The target was a YolD-like family protein from Bacillaceae, possibly a single domain of it: MKDRGIMKWMPAFIQPEQMKMMKEAQADYYKLEKPVLDEHEIEEINSTILEAIEFTQEVTVTYFENGSFKPCMGYIHFLDQYNKHIRVMDKFEEVHRIKFEDIINVQII

The starting binder was an antibody Fv, made up of heavy-chain and light-chain variable domains: VH: QVQLVESGPGLVQPSQSLSITCTVSGFSLTEKAIHWVRQSPGKGLEWLGVIGRRGKRLYNAAFISRLSITKDNSKSQVFFKMNSLQPNDTAVYYCDRLKTGDDPEDYWGQGTLVTVSA VL: DVLMTQSPLSLPVSLGDQASISCRSSQTLLLNNVNIDVEWYLQKPGQSPKLLIYKTSNRAYGVPDRFSGSGSGTDFTLKISRVEAEDLGVYYCFQTLEDPLTFGGGTKLEIK

Backbone model:
């Protein structure tokens, strides 16, 4: 299955030109620093999470872990404000917990 | 301790059906998906399908017409059925709990050899 | 289907050597412009496979830090900094982006 919705939105914390540069650099550029999100970016993420939960929409979550960005695709199963994470259920019905502080981007598919 | 054990027939005649039971312990089938993988000298490791914690099934398209995966949560058993076996279906069949969410550890059964007579 | 091509098929080493195993996918394994989950498994003789690396670079529980994974797009690498006897066996890469999920053909790490 192709991610046609993702391609249409082309929203990226890393632009296509930046991704090409990263592939052309030495291996150590894969050890990125964690981005600091501004209030507008955080508000957009929060709004997207709430919309995806309300309308049961599949998302791609980009998060920072172990020196690099990682994706997670699925449905936001639960928003845990007390423990400060979202729970994303993937296509195998497995649950992934992603800490709020690690979320870089959420895109509805 | 998490454990998965496959129980199958060993020898199957051509065109017959294969049934394998995976019995799990140390966790609930309501919390984890169970995948099926086989391993043969000619094709190596092949992913066959999965049954999710809530019962959703996904099958490798190459097998979808002859494969059925079901489960009984109360018995901690997953049932694998494949129809119309041919000699090239000879393989070791595994049930496994592949990497889940935040858990970076996997668990595999010991595998059960299924031989389809030539 | 995404074809995962491993090289070399056989990698003879002496204990203490570095080892490097390559896995190449037939299509770019990116989701939302990030590398997706490429996993590495080790199968020791007579045993079931066991996870070593997930999400391209994360070591699984109990895996020594002499194992490291890297890669992007179509090219993925597993490195072992100092091979020990317990590292011998067959290594498989594995992708979970596209259905069906597919394994590489395997690389046998063996004593020279």

The site lay mostly on β-strands of the target. The heavy-chain loops gathered around the target's Lys91, Phe92, Glu93 and Glu94 and reached Arg97. The light-chain loops covered the stretch from Thr60 to Met73 and also met Lys91 and Phe92. Residues are numbered sequentially along each chain, without an antibody numbering scheme. All structures and effects described here were predicted by computation and assessed at the interface; none was measured. Each design was built on, and compared with, the best one up to that point, called the template.

Design 1 carried heavy-chain K56Y. This CDR-H2 lysine lay against the target's Glu93 and hydrogen-bonded to it through the backbone. The edit was computed to be strongly unfavorable and was dropped. The complex could not be modelled with confidence, so the tyrosine's contacts remained unknown. A bulky, neutral ring may be a poor substitute for a flexible, positive side chain beside a glutamate.

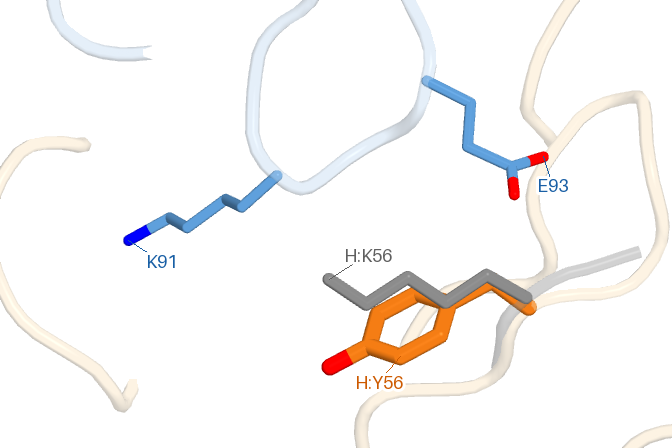
Heavy-chain K56Y beside the target's Lys91 and Glu93, with the old side chain in gray, the new one in orange and target residues in blue. The close-ups each come from a single predicted structure, whose polar contacts are dashed; the text counts only contacts that most of the models share.

Design 2 made heavy-chain T100S in CDR-H3, where the threonine rested on the target's Glu94. The computed effect was neutral, and the template was unchanged. Serine kept that contact and added a hydrogen bond to the target's Asp90, which suggested that either small hydroxyl side chain could serve here.

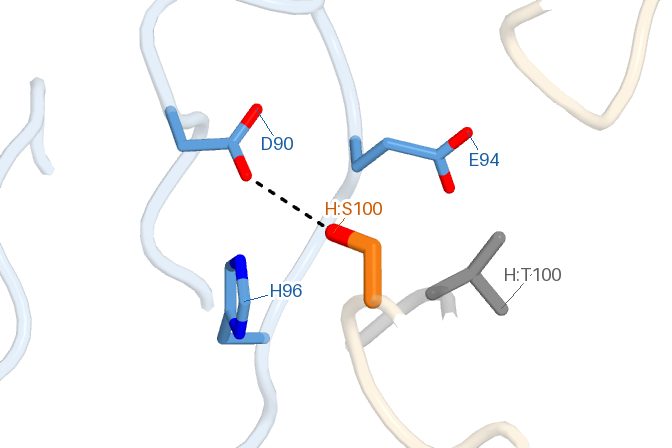
Heavy-chain T100S with the target's Asp90, Glu94 and His96.

In design 3, light-chain L97V shortened a CDR-L3 leucine whose backbone hydrogen-bonded to the target's Lys91. This was computed to make little difference and was not kept. Valine only grazed Lys91, so the lost bond apparently contributed little.

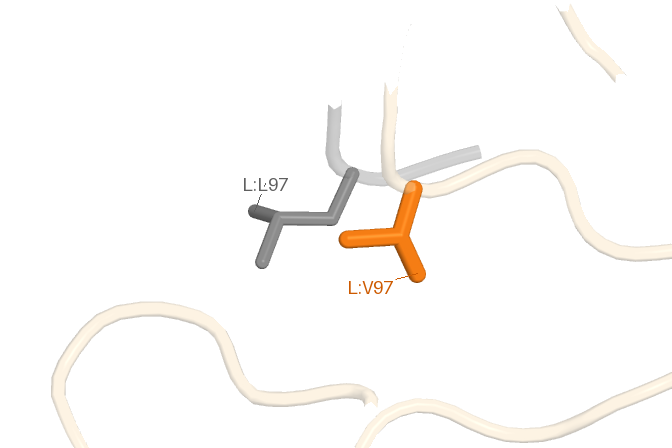
Light-chain L97V, with no target residue near enough to be drawn.

Design 4 introduced heavy-chain K32R in CDR-H1, where the lysine made only marginal contact with the target's Glu94. The edit was computed to be favorable, and this design became the template. Arginine packed against Glu94 and formed a salt bridge with it. Since both residues are positive, the gain probably came from the longer reach and broad guanidinium group of arginine, which pairs well with a carboxylate.

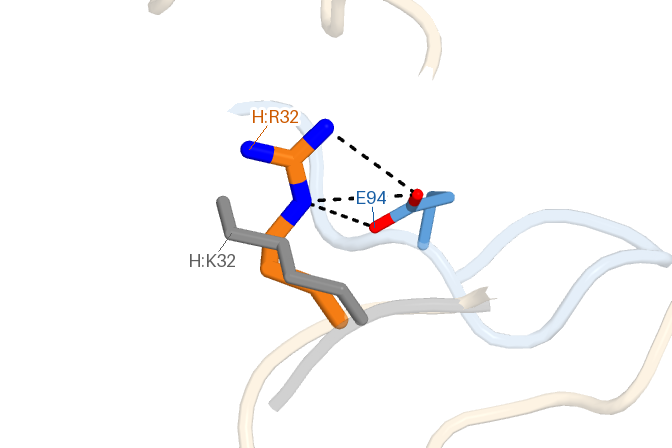
Heavy-chain K32R with the target's Glu94.

Design 5 tested light-chain N58D. The CDR-L2 asparagine hydrogen-bonded to the target's Glu65, Asn66 and Lys70. Computed to be favorable, the edit joined heavy-chain Arg32 in the template. Aspartate kept the bond to Asn66 and formed a salt bridge with Lys70, although it also sat close to the like charge of Glu65. The attraction to the lysine seemingly outweighed that repulsion.

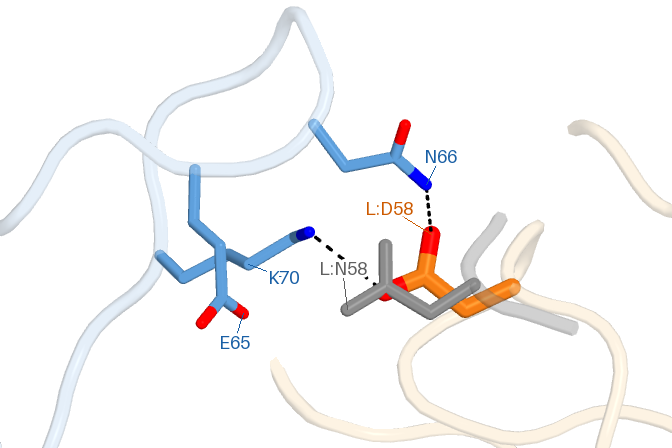
Light-chain N58D among the target's Glu65, Asn66 and Lys70.

In design 6, light-chain L31H replaced a CDR-L1 leucine that lay across the target's Thr60, Pro71 and Met73. No appreciable change was computed, so the leucine stayed. Histidine packed on Thr60 and Met73 and hydrogen-bonded to Thr60, but it lost Pro71, and the neighboring light-chain Asn32 lost its packing on Thr60. The new polar contact may simply have offset these losses.

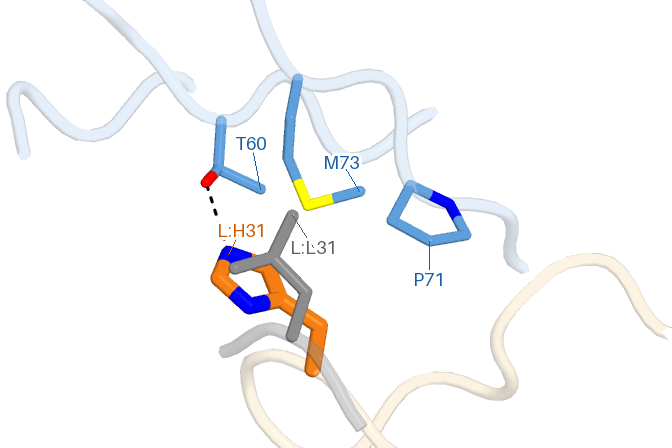
Light-chain L31H with the target's Thr60, Pro71 and Met73.

Design 7 made light-chain S57T at a CDR-L2 position with no persistent target contact. The edit was computed to be neutral and was set aside. Threonine just brushed the target's Ser68, presumably too lightly for its extra methyl group to matter.

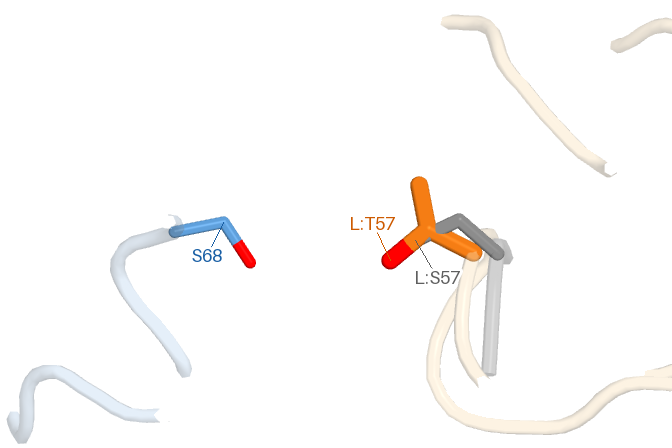
Light-chain S57T near the target's Ser68.

Design 8 combined heavy-chain A33S and R54E with light-chain S57T. Ala33 packed on the target's Glu94 and bonded to it through the backbone. Arg54 hydrogen-bonded to the target's His77, lay against Met89 and Glu93, and made a backbone bond to Glu93. Ser57 had no lasting contact. Together the edits were computed to be unfavorable, and none was retained. Ser33 added hydrogen bonds to Glu94 and the Phe92 backbone, and Thr57 again grazed Ser68. Glu54 lost His77 and Met89 and placed a negative charge next to Glu93. That charge reversal was the likeliest cause, though it was not tested alone.

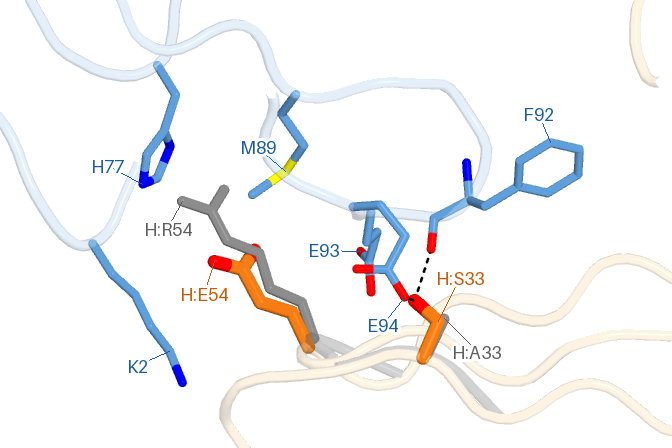
Heavy-chain R54E and A33S with the target's His77, Met89, Phe92, Glu93 and Glu94.

Design 9 brought together heavy-chain R53K and light-chain I36V and D58N. Arg53 packed on the target's Glu93 and Val95 and made a backbone bond to Glu93, Ile36 scarcely reached Pro71, and Asp58 bonded to Asn66 and paired with Lys70, close to Glu65. The computed result was unfavorable, leaving the template as it was. Lys53 kept only the backbone bond, and Val36 remained marginal. Asn58 hydrogen-bonded to Glu65 and Asn66 but gave up the salt bridge. Undoing the gain of design 5 probably explained some of the decline, and the lost packing at position 53 may have added to it.

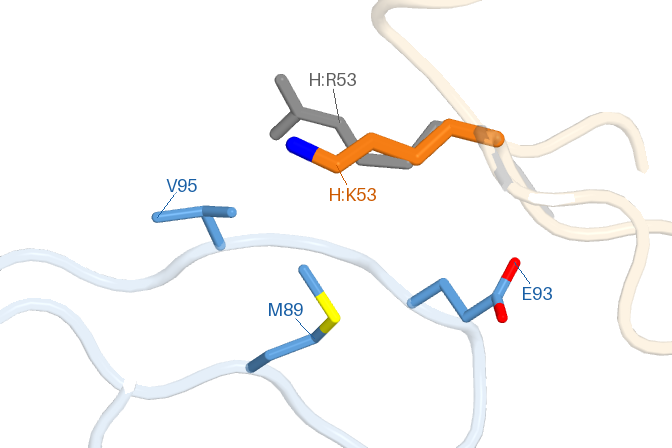
Heavy-chain R53K with the target's Met89, Glu93 and Val95.

In design 10, light-chain L31I exchanged the leucine over the target's Thr60, Pro71 and Met73 for its isomer. This was computed to be about equivalent and was not adopted. Isoleucine held Thr60 and Met73 without Pro71, and light-chain Asn32 again lost its packing on Thr60. Farther away, heavy-chain Arg54 traded its bond to His77 for a salt bridge with Glu93. The exact shape of residue 31 appeared to matter little.

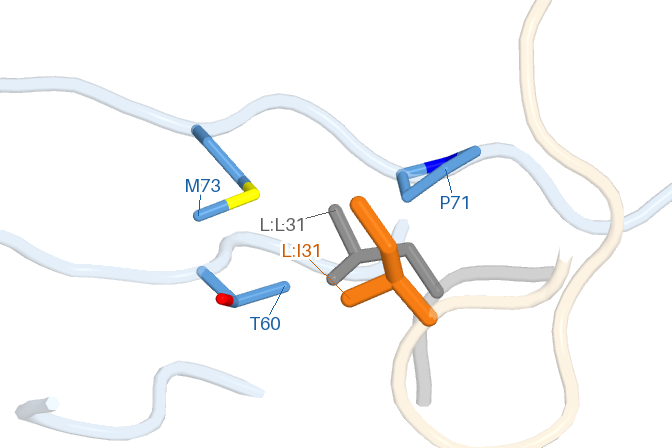
Light-chain L31I with the target's Thr60, Pro71 and Met73.

Design 11 carried heavy-chain H35E, at a histidine that packed against the target's Phe92. The substitution was computed to be unfavorable and was discarded. Glutamate made no stable target contact. Heavy-chain Leu98 gained contact with Phe92 and Glu94, while Arg32 lost its packing on Glu94, and Arg54 again switched from His77 to a salt bridge with Glu93. A carboxylate is costly to bury and probably made a poor neighbor for the phenyl ring.

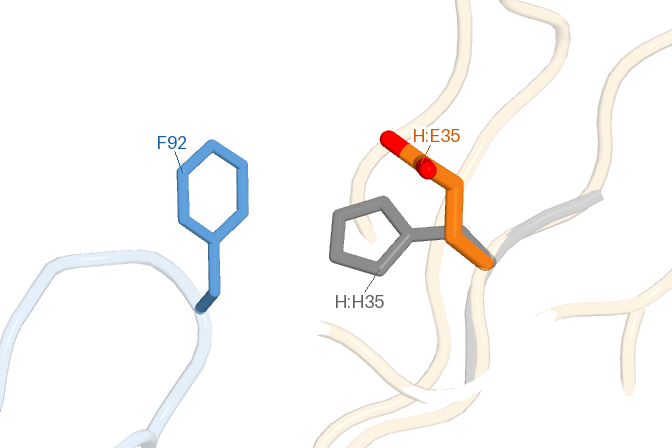
Heavy-chain H35E with the target's Phe92.

Design 12 joined heavy-chain H35Y and R54E to light-chain N32Y. In the template, His35 touched the target's Phe92, Arg54 engaged His77, Met89 and Glu93, and Asn32 packed on Thr60 and hydrogen-bonded to Gln107. This set was computed to be strongly unfavorable and went no further. Tyr35 still met Phe92, Tyr32 packed on Thr60 and Gln107 without the hydrogen bond, and Glu54 again faced the like charge of Glu93. The target's Glu94 also lost its packing with heavy-chain Arg32 and its backbone bond with Ala33. Repulsion and crowding by the larger rings may both have contributed, but their shares could not be separated.

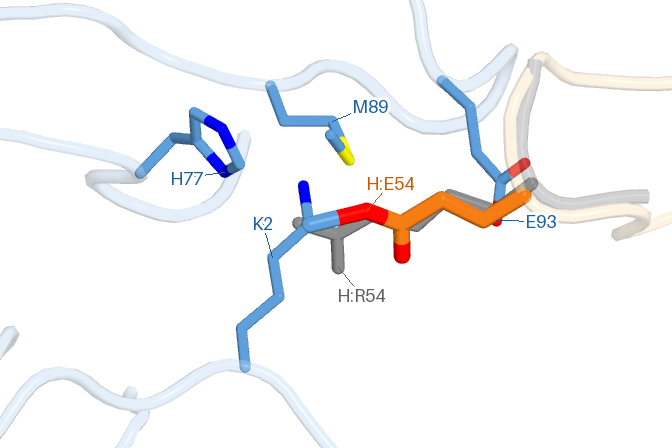
Heavy-chain R54E with the target's His77, Met89 and Glu93.

Design 13 comprised heavy-chain E31K and V50I and light-chain L31G. Glu31 hardly touched the target's Glu94, Val50 lay against Phe92, and Leu31 covered Thr60, Pro71 and Met73. A large unfavorable effect was computed, and the template stood. Ile50 kept Phe92, but neither Lys31 nor Gly31 held any steady contact. Light-chain Lys55 gained packing on Glu65, whereas heavy-chain His35, Arg54 and Gly101 lost contacts with Phe92, His77 and His96, respectively. Glycine may have left the Thr60 and Met73 patch uncovered and loosened its loop, although either heavy-chain edit could also have been responsible.

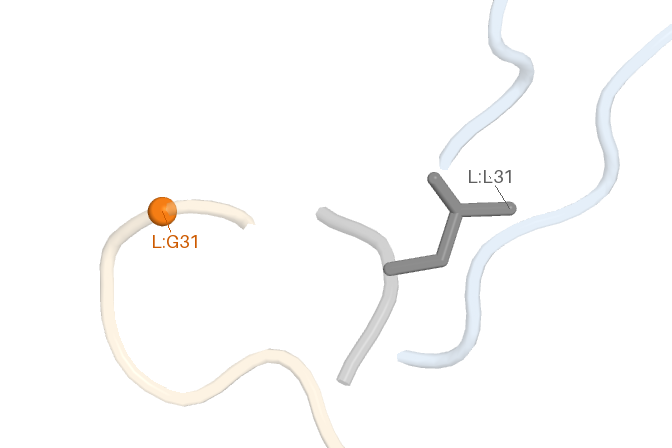
Light-chain L31G, with the old binder laid onto the new pose and no target residue close enough to be drawn.

Design 14 applied light-chain L31V to the same leucine over the target's Thr60, Pro71 and Met73. Its computed effect was negligible, and leucine was retained. Valine reached Thr60 and Met73, while its contact with Pro71 and the packing of light-chain Asn32 on Thr60 were absent. Even a short branched side chain seemed sufficient for this patch.

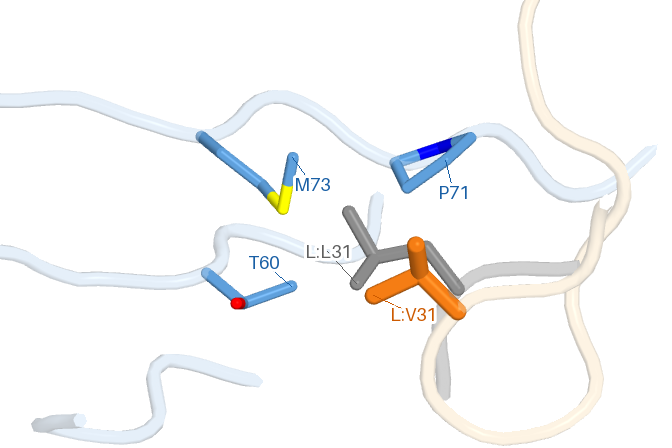
Light-chain L31V with the target's Thr60, Pro71 and Met73.

Design 15 combined heavy-chain T100S with light-chain I36W and E98H. Thr100 rested on the target's Glu94, while Ile36 and Glu98 only skimmed Pro71 and Lys91, respectively. The combination was computed to be favorable, and all three edits entered the template. Trp36 spread across Pro71, Cys72 and Met73. Ser100 still packed on Glu94, His98 remained marginal, and heavy-chain Arg54 lost its bond to His77. The broad indole ring on a largely nonpolar surface was the most plausible source of the gain, particularly as T100S had been neutral earlier, but no design isolated it.

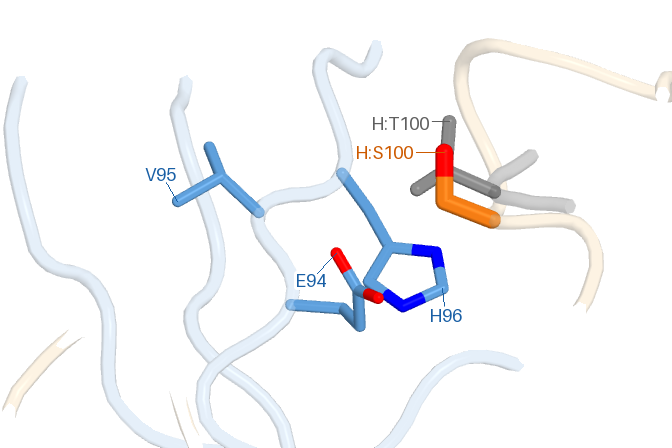
Heavy-chain T100S with the target's Glu94, Val95 and His96.

Design 16 revisited light-chain L31H on this template, in which the leucine touched the target's Thr60 and Met73. The computed outcome was essentially unchanged, and the edit was not kept. Histidine preserved both contacts and hydrogen-bonded to Thr60, so the position appeared just as tolerant with Trp36 present.

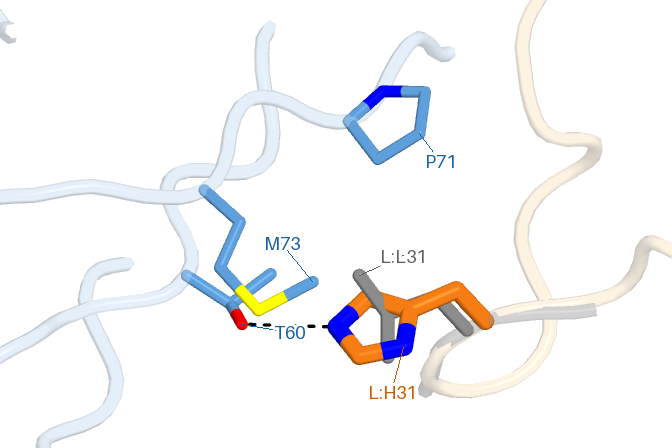
Light-chain L31H with the target's Thr60, Pro71 and Met73.

The best design overall was design 15, which carried heavy-chain K32R and T100S and light-chain I36W, N58D and E98H. It was computed to be far more favorable than the starting antibody, and its interface was predicted with confidence. Its sequence was: VH: QVQLVESGPGLVQPSQSLSITCTVSGFSLTERAIHWVRQSPGKGLEWLGVIGRRGKRLYNAAFISRLSITKDNSKSQVFFKMNSLQPNDTAVYYCDRLKSGDDPEDYWGQGTLVTVSA VL: DVLMTQSPLSLPVSLGDQASISCRSSQTLLLNNVNWDVEWYLQKPGQSPKLLIYKTSDRAYGVPDRFSGSGSGTDFTLKISRVEAEDLGVYYCFQTLHDPLTFGGGTKLEIK

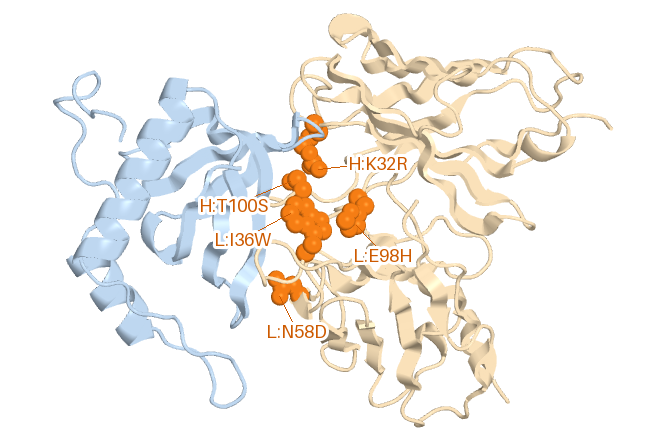
The whole final complex, with the target in pale blue, the binder in pale orange and the side chains that differ from the start as orange spheres.

For this target, the predictions favored positive side chains around Glu93 and Glu94. Arginine was preferred to lysine at heavy-chain 32, and the best design kept heavy-chain Arg53, Arg54 and Lys56 on a loop whose backbone bonded to Glu93. The target's basic residues were met by acids: light-chain Asp58, preferred to asparagine, paired with Lys70, while the untested light-chain Asp99 and heavy-chain Asp102 paired with Lys91 and Arg97.

Nonpolar packing supplied much of the rest. The target's Phe92 was enclosed by heavy-chain His35, Val50 and Leu58 and light-chain Leu101, and the surface from Pro71 to Met73 appeared to suit a large aromatic residue at light-chain 36. Light-chain 31 accepted leucine, isoleucine, valine or histidine over Thr60 and Met73, and conservative edits at heavy-chain 100 and light-chain 57 and 97 changed little. The predictions argued against tyrosine at heavy-chain 56 and glutamate at heavy-chain 35. Less certainly, because these edits came only in combinations, they also argued against an acid at heavy-chain 54 and glycine at light-chain 31.